Substitutions in a nanobody directed at a bacterial peptidase M48 protein

The target was a bacterial protein containing a peptidase M48 domain, and the sequence used may represent only one domain of it. The binder was a nanobody of 117 residues.

Target sequence: MKFDHVFEYVEIESEYLKNILNDTLERISRYIDLEKLNLGPIKEMPTFSGEVAEVTENGWIVINSKQLQELEHHVAMAIIAHEIAHSYLEHYLDMMSDDGGLQNEKEADDQARKWGFDVDYFREVLGPPHSTEKLNNP

Starting nanobody: QVQLVESGGGLVQSGDSLRLSCTASGRTSTLLIMGWYRQAPGKRRELVADIFISGRARYADSVKGRFTISRDNTKDTVYLQMNSLKPEDTAVYYCNAQLTERVGGYWGKGTQVTVSS

Predicted starting complex, target first:
Amino acid sequence: MKFDHVFEYVEIESEYLKNILNDTLERISRYIDLEKLNLGPIKEMPTFSGEVAEVTENGWIVINSKQLQELEHHVAMAIIAHEIAHSYLEHYLDMMSDDGGLQNEKEADDQARKWGFDVDYFREVLGPPHSTEKLNNP
Amino acid sequence: QVQLVESGGGLVQSGDSLRLSCTASGRTSTLLIMGWYRQAPGKRRELVADIFISGRARYADSVKGRFTISRDNTKDTVYLQMNSLKPEDTAVYYCNAQLTERVGGYWGKGTQVTVSS
């Protein structure tokens, strides 16, 4: 994978996921220095929440590539960018907000929009954000 | 089976310092992340700080500037230096270790930290 160095650890087998991560990170690189991402570990596996992708309370990025590949490419990129935004914004440090994490979800959406991803369409496909408690407490 | 043993907790006064340590034993894969979580009575467990095998550390906003995390990879040990302690730091502190074999990792039994005014 072209950008392995931005993750603490990489466990990805599918070429689909490698390619879509490369495409997503290449777009983010137009806006920030990728060395500033310094992301946690990433693993290709079924999520604990049942969602397509998630960031755990311990900072793991978990992606269900089988579910992700059923989506249009630009939707899949937006979903990945949203999860990367959680890690970029360090949302795992502040998971226990009064609003159930809804502010963090809005911030991650806004960050992905700033990076040029189609968050509005991704929300049309997947629906509104859920509480981060669900994502980190399977 | 990985086992985590915490030490260093206790009863101290506001403004005091404590140093927690946690040693992992029995591992069969790489310790990617070691860290400290805390849980006060009636509250959910929260991340205090963690540190990657690379040495990169992350801190909760509430402890930045007061707490310092470090690790000794030769001893599979993580340390938390807690300075300028406040009563709101009172909690059970849990060690967590994330290995390549298991997302979510392993947890220690916890050590009590009590900060009186």

The site on the target included strand residues Tyr9, Lys43 and Trp60, helix residues Tyr92 and Leu93, and loop residues such as Glu8, Asn38, Pro41, Phe48 and Asn58. Numbering ran sequentially along each chain, without an antibody scheme. Every structure and binding effect here was a computed estimate, and none was measured. Each step altered the parent, meaning the best design up to then, and was compared with it.

Step 1 changed the nanobody's leucine 32 to isoleucine, aspartate 50 to glutamate and arginine 58 to alanine. With these in place, predicted binding rose. In CDR1, Ile32 kept the leucine's packing against target Tyr9 and Trp60 and added Pro41. In CDR2, Asp50 had only grazed target Asn58, whereas the longer Glu50 lay against Tyr92. The nanobody's Arg58 had hydrogen-bonded to target Tyr92 and the backbone of Asn58; alanine gave up those bonds and rested on Leu93. Framework Leu47 also gained contact with target Tyr92. Better packing may have outweighed the lost polar contacts, though no single substitution could be credited. All three were carried forward.

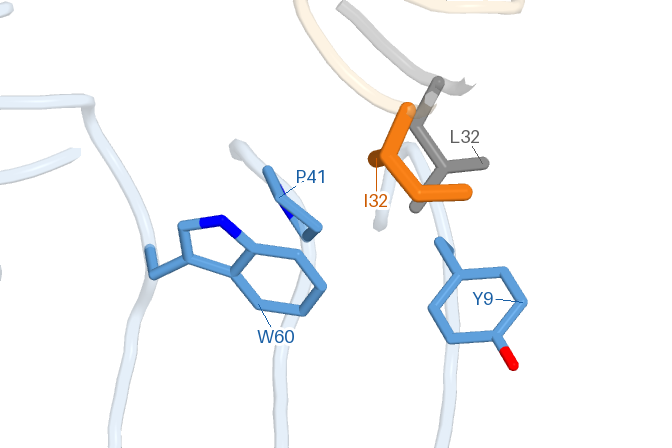
Leucine 32 to isoleucine beside target Tyr9, Pro41 and Trp60, with the old side chain gray, the new one orange and target residues blue. In every panel, a dashed line is a polar contact in that particular model; the text counts only contacts that most of the models share.

Step 2 combined alanine 58 to valine, asparagine 96 to lysine and glycine 104 to isoleucine. Relative to the parent, the prediction was far worse. The model found no reliable placement for the nanobody, so the new contacts could not be read. In the parent, Ala58 touched target Leu93, while in CDR3 Asn96 hydrogen-bonded to target Asn58 and Gly104 lay at the edge of the site. Each replacement was larger, making crowding plausible, but the cause was not isolated. The parent was kept.

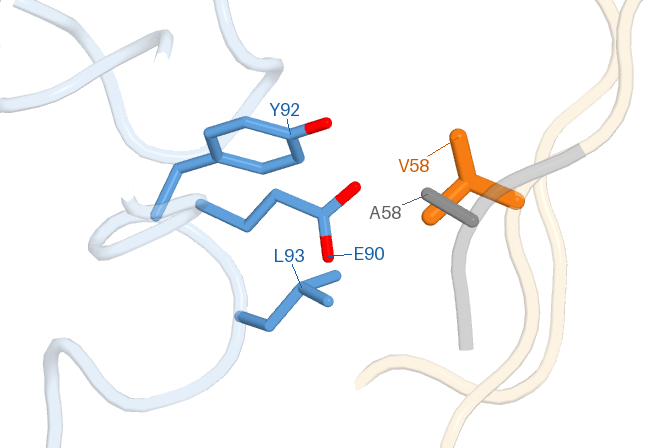
Alanine 58 to valine near target Glu90, Tyr92 and Leu93.

Step 3 took serine 54 to aspartate and valine 103 to threonine. Swapped into the parent, the pair severely impaired modelled binding and left no dependable complex. Ser54 in CDR2 had hydrogen-bonded to target Glu8 through both backbone and side chain, and aspartate would set a negative charge beside that acid. Val103 in CDR3 had nestled against target Met45, Phe48 and Trp60, a nonpolar patch likely to suit threonine's hydroxyl poorly. Either change could have been responsible, and neither was kept.

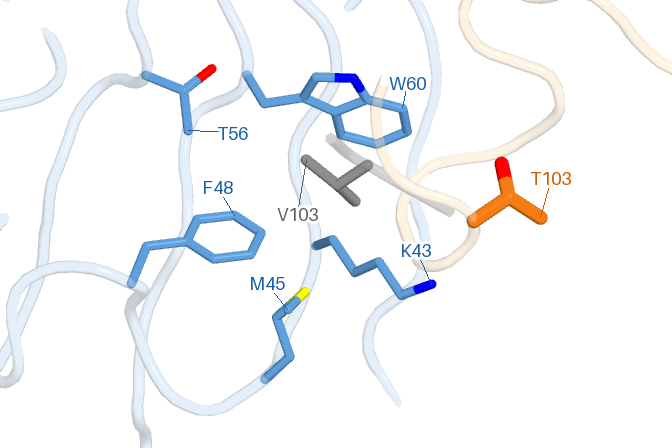
Valine 103 to threonine, laid onto the parent's pose, with target Met45, Phe48 and Trp60.

Step 4 changed phenylalanine 52 to tyrosine and tyrosine 59 to tryptophan, both in CDR2. Against the target, this variant was predicted to perform far worse than the parent. Its position on the target became uncertain. Phe52 had sat among target Glu8, Pro41 and Tyr92, where an added hydroxyl might have lacked room or a partner. Tyr59 had only brushed target Leu93, so any effect of tryptophan may have been indirect. The parent stood.

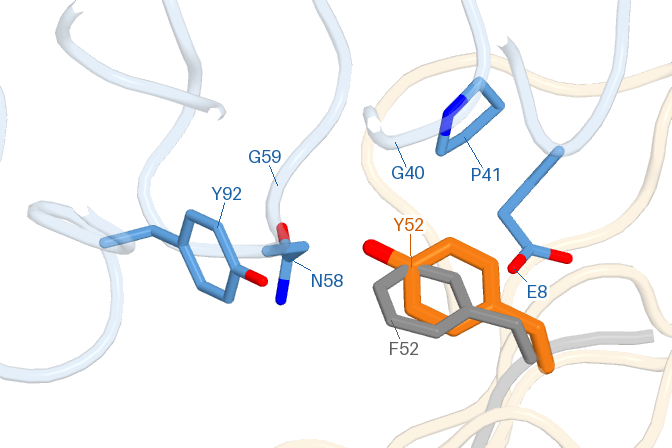
Phenylalanine 52 to tyrosine, overlaid on the parent's pose, with target Glu8, Pro41 and Tyr92.

Step 5 was serine 54 to glycine alone. When it was introduced, predicted binding was greatly weakened, and no credible binding arrangement remained. Glycine could in principle keep the backbone hydrogen bond to target Glu8, but it had no hydroxyl to offer the carboxylate and would make the loop more flexible. This suggested that the serine side chain mattered, consistent with the aspartate variant, which also lacked the hydroxyl. Serine was retained.

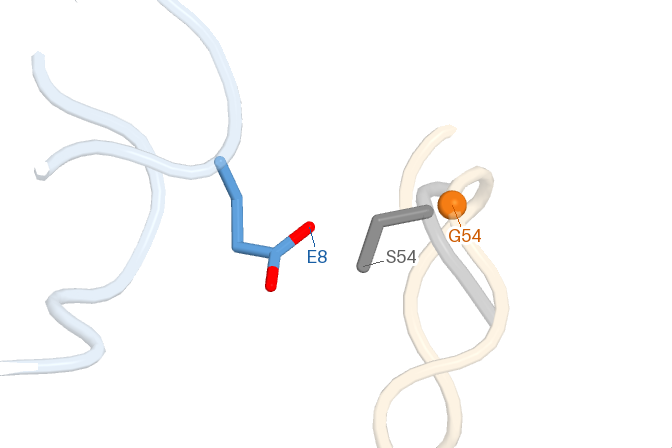
Serine 54 to glycine, placed on the parent's pose, beside target Glu8.

Step 6 was glycine 104 to arginine, and its computed effect was strongly unfavorable. The nanobody could no longer be placed with confidence. Gly104 had made only glancing contact with target Phe48 and Asn58, so lost contacts did not explain the result. A long, positively charged side chain may have fitted badly here or disturbed CDR3. The substitution was dropped.

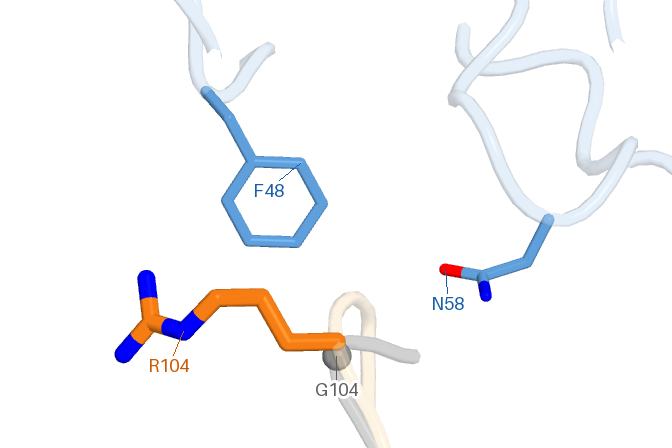
Glycine 104 to arginine, laid onto the parent's pose, near target Phe48 and Asn58.

Step 7 combined phenylalanine 52 to arginine, arginine 56 to lysine and glycine 104 to isoleucine. With these in place, predicted binding fell sharply, and the model settled on no trustworthy complex. Arg56 in CDR2 had formed a salt bridge with target Glu8, lain against Asn38 and hydrogen-bonded to its backbone. Lysine kept the charge but lacked the broad guanidinium group that can engage several partners at once. The variant also replaced the well-packed Phe52 ring with a charge and added bulk at 104, so the effects could not be separated. None was kept.

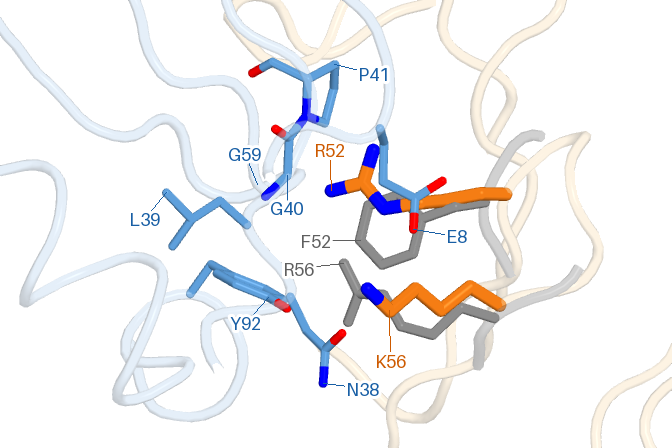
Arginine 56 to lysine and phenylalanine 52 to arginine, overlaid on the parent's pose, with target Glu8, Asn38, Pro41 and Tyr92.

Step 8 paired phenylalanine 52 to tyrosine with tyrosine 59 to glutamate. Set against the parent, it was computed to be far worse, with no reliable pose. Sharing Tyr52 with step 4 cast suspicion on a hydroxyl near target Glu8, Pro41 and Tyr92. However, both variants also removed the nanobody's Tyr59, which might have supported the loop despite scarcely touching the target. The parent was unchanged.

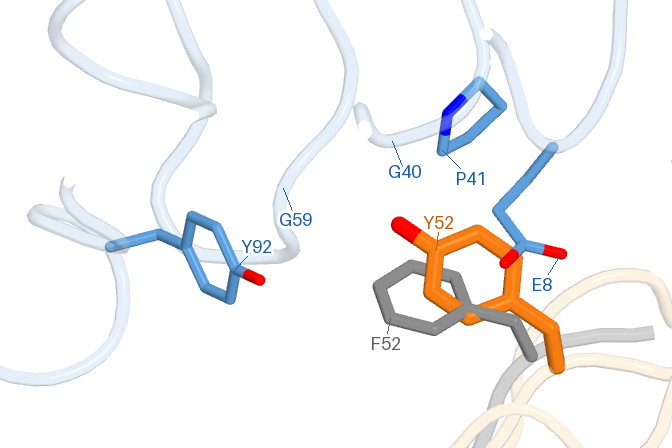
Phenylalanine 52 to tyrosine, placed on the parent's pose, with target Glu8, Gly40, Pro41 and Tyr92.

Step 9 changed isoleucine 32 to leucine, alanine 58 to arginine and threonine 100 to serine. Introduced into the parent, these badly impaired predicted binding and left the pose unresolved. The first two restored starting residues, but now alongside Glu50, a context in which they may have fitted less well. Thr100 in CDR3 had packed against target Tyr9 and made a backbone hydrogen bond to Lys43, and serine would remove its methyl group. The old contacts did not single out a cause, and the variant was discarded.

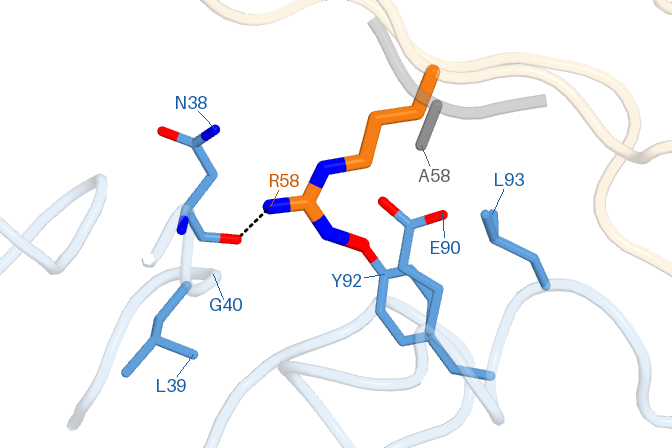
Alanine 58 to arginine near target Asn38, Glu90, Tyr92 and Leu93.

Step 10 was alanine 57 to proline in CDR2. The variant was predicted to perform worse than the parent. Neither residue made steady contact with the target, yet the pose shifted, and the nanobody's Leu47 and Glu50 both lost their packing on target Tyr92. Proline restricts the backbone and removes an amide hydrogen, so it probably acted by reshaping the segment that presented the contacting residues. Alanine stayed.

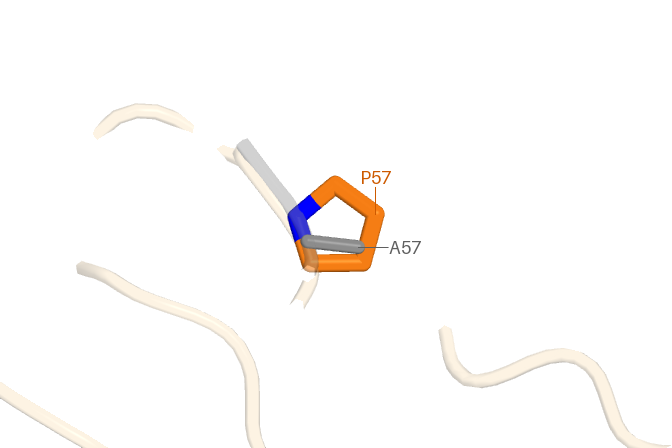
Alanine 57 to proline, with no target residue close enough to be drawn.

Step 11 changed glutamine 98 to asparagine and glycine 104 to glutamate, both in CDR3. When they were introduced, predicted binding improved greatly. Asn98 kept the glutamine's hydrogen bonds to target Asn58 and Trp60 but no longer packed against Asn58. Glu104 lay against target Phe48, which glycine had hardly reached. Target Asn58 lost its hydrogen bonds with the nanobody's Tyr37 and Asn96 and gained one with the backbone of Val103, while Tyr37 now rested on target Glu57. The shorter amide may have let CDR3 settle more closely, but neither substitution was tested alone. This variant became the parent.

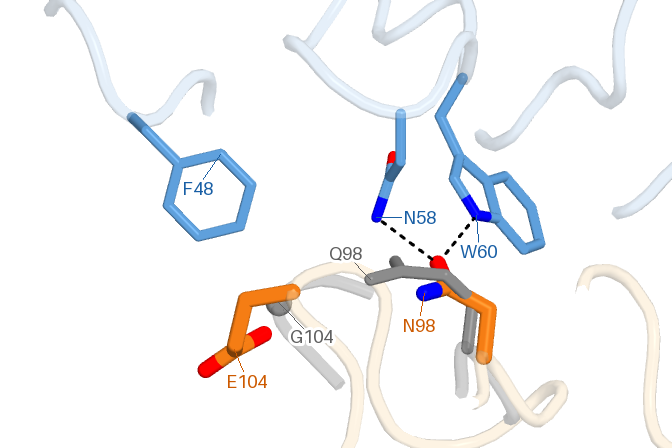
Glutamine 98 to asparagine and glycine 104 to glutamate with target Phe48, Asn58 and Trp60.

Step 12 was phenylalanine 52 to asparagine with serine 54 to alanine, and the modelled effect was strongly unfavorable. No convincing complex emerged. Asparagine could hardly replace the ring that had lain against target Glu8, Pro41 and Tyr92, and alanine lacked the hydroxyl that had bonded to Glu8. Either loss might have sufficed, and both substitutions were dropped.

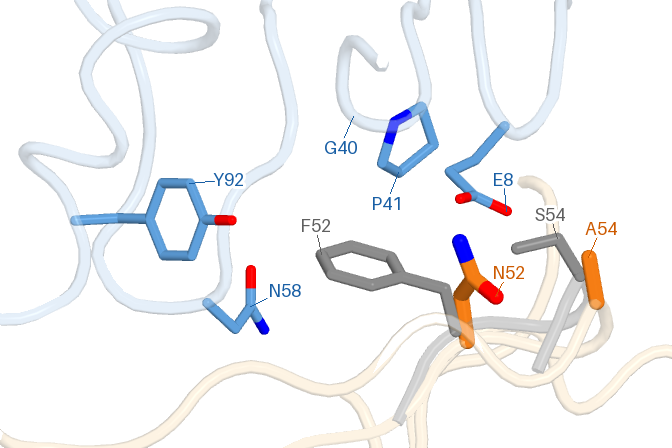
Phenylalanine 52 to asparagine and serine 54 to alanine, laid onto the parent's pose, with target Glu8, Pro41 and Tyr92.

Step 13 changed arginine 56 to proline and threonine 100 to asparagine. With both in place, predicted binding dropped steeply, and the placement became unreliable. In this parent, Arg56 formed salt bridges with target Glu8 and Glu90 besides holding Asn38. Proline could supply neither the charge nor the reach. Asparagine at 100 may also have fitted less well against target Tyr9. The parent was kept.

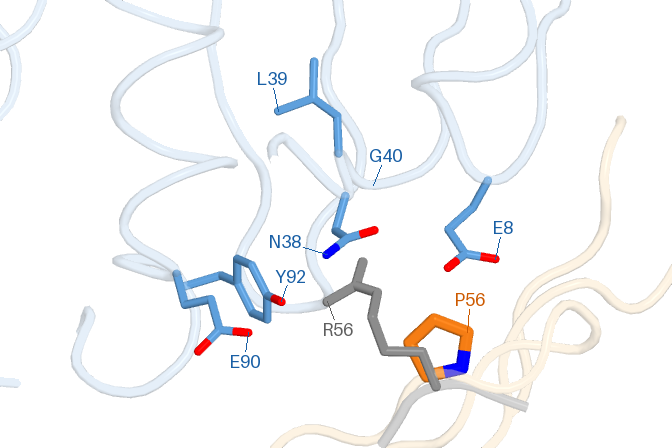
Arginine 56 to proline, overlaid on the parent's pose, with target Glu8, Asn38 and Glu90.

Step 14 was leucine 99 to isoleucine in CDR3. Compared with the parent, the prediction was better. Both side chains only grazed target Trp60, and framework Arg44 actually lost a salt bridge with target Glu133, so the contacts did not account for the gain. A side chain branched close to the backbone may have steadied the loop, though this was conjecture. Ile99 was carried forward.

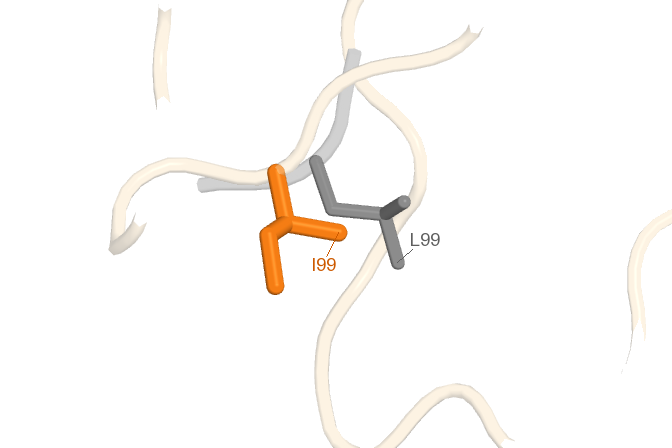
Leucine 99 to isoleucine, with no target residue near enough to be shown.

Step 15 took threonine 100 to alanine and glutamate 104 to serine. Swapped into the parent, they left predicted binding about the same. Ala100 still touched target Tyr9 and kept the backbone hydrogen bond to Lys43, but lost the threonine's hydrogen bond to Glu11. Ser104 gave up the packing on target Phe48. Those lost contacts therefore seemed dispensable, which hinted, without proving, that Asn98 had contributed more in step 11. The parent was retained.

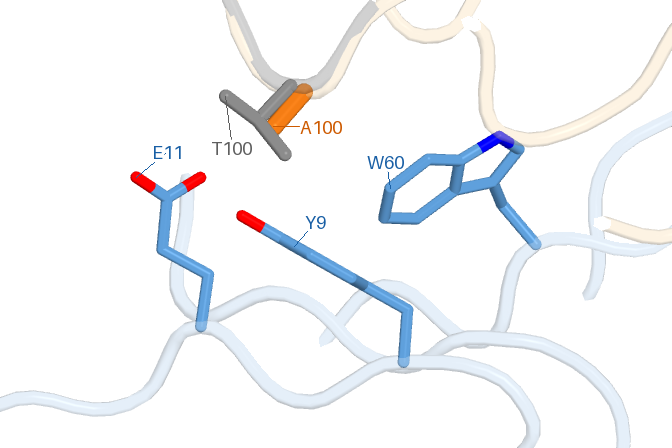
Threonine 100 to alanine near target Tyr9, Glu11 and Trp60.

Step 16 combined isoleucine 32 to phenylalanine, arginine 56 to asparagine and tyrosine 59 to valine. This variant was expected to perform far worse than the parent, and it gave no dependable pose. Phenylalanine may have been too large for the space Ile32 filled against target Tyr9, Pro41 and Trp60. Neutral Asn56 could not form the salt bridges to target Glu8 and Glu90, and the role of the peripheral Tyr59 remained unclear. None was kept.

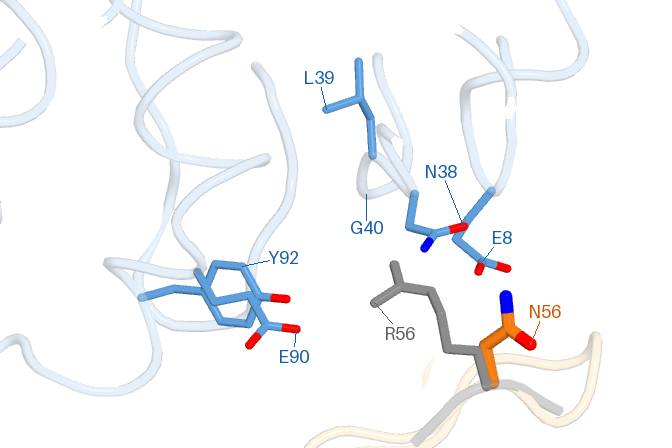
Arginine 56 to asparagine, placed on the parent's pose, with target Glu8, Asn38 and Glu90.

Step 17 changed isoleucine 33 to leucine, isoleucine 53 to lysine and glutamate 101 to tyrosine. When these were introduced, modelled binding was much weakened, with no secure placement. Ile33 in CDR1 had packed against target Pro41, Ile53 in CDR2 had leaned on Glu8, and Glu101 in CDR3 had just skimmed Lys43. Altered shape at either isoleucine could have spoiled the fit, even though lysine might seem to suit an acidic neighbor. The cause was not isolated, and the parent stood.

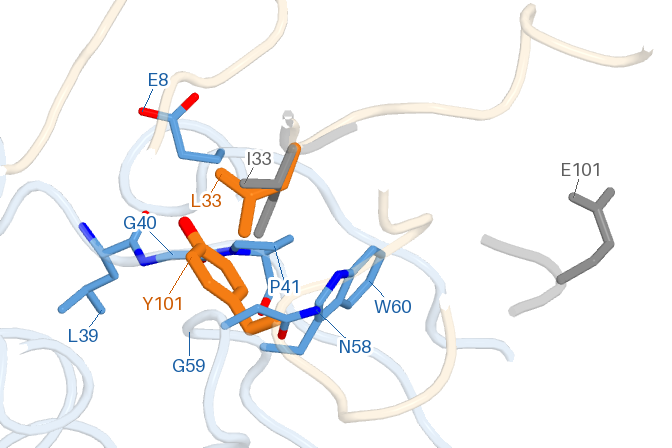
Isoleucine 33 to leucine and glutamate 101 to tyrosine, laid onto the parent's pose, with target Glu8, Pro41 and Trp60.

The best design overall came from step 14. It differed from the start by Ile32, Glu50, Ala58, Asn98, Ile99 and Glu104, had a confidently modelled interface, and was predicted to bind far better than the starting nanobody.

Final nanobody: QVQLVESGGGLVQSGDSLRLSCTASGRTSTLIIMGWYRQAPGKRRELVAEIFISGRAAYADSVKGRFTISRDNTKDTVYLQMNSLKPEDTAVYYCNANITERVEGYWGKGTQVTVSS

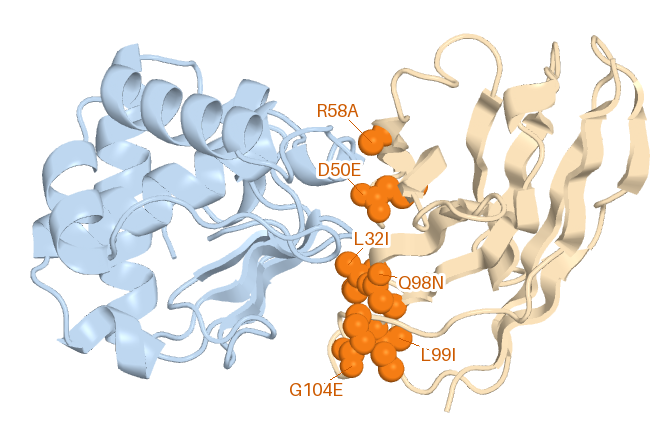
The whole final complex, with the target pale blue, the nanobody pale orange and side chains that differ from the start as orange spheres.

Taken together, the predictions favored a CDR2 that met target Glu8 with a hydroxyl at 54 and reached Glu8, Glu90 and Asn38 with arginine at 56. They favored phenylalanine at 52 against target Pro41 and Tyr92, with Leu47, Glu50 and a small Ala58 covering Tyr92 and Leu93. The target's nonpolar surface around Tyr9, Pro41, Phe48 and Trp60 was best matched by compact, branched side chains at nanobody positions 32, 33 and 103. In CDR3, the preferred design had a short amide at 98 bonded to target Trp60 and isoleucine at 99, while alanine at 100 and serine at 104 were tolerated together. The clearest changes to avoid, each tested alone, were glycine at 54, proline at 57 and arginine at 104. Replacing Phe52 or Arg56 always accompanied a large predicted loss, but only in combination with other substitutions, so the case for keeping them was less direct.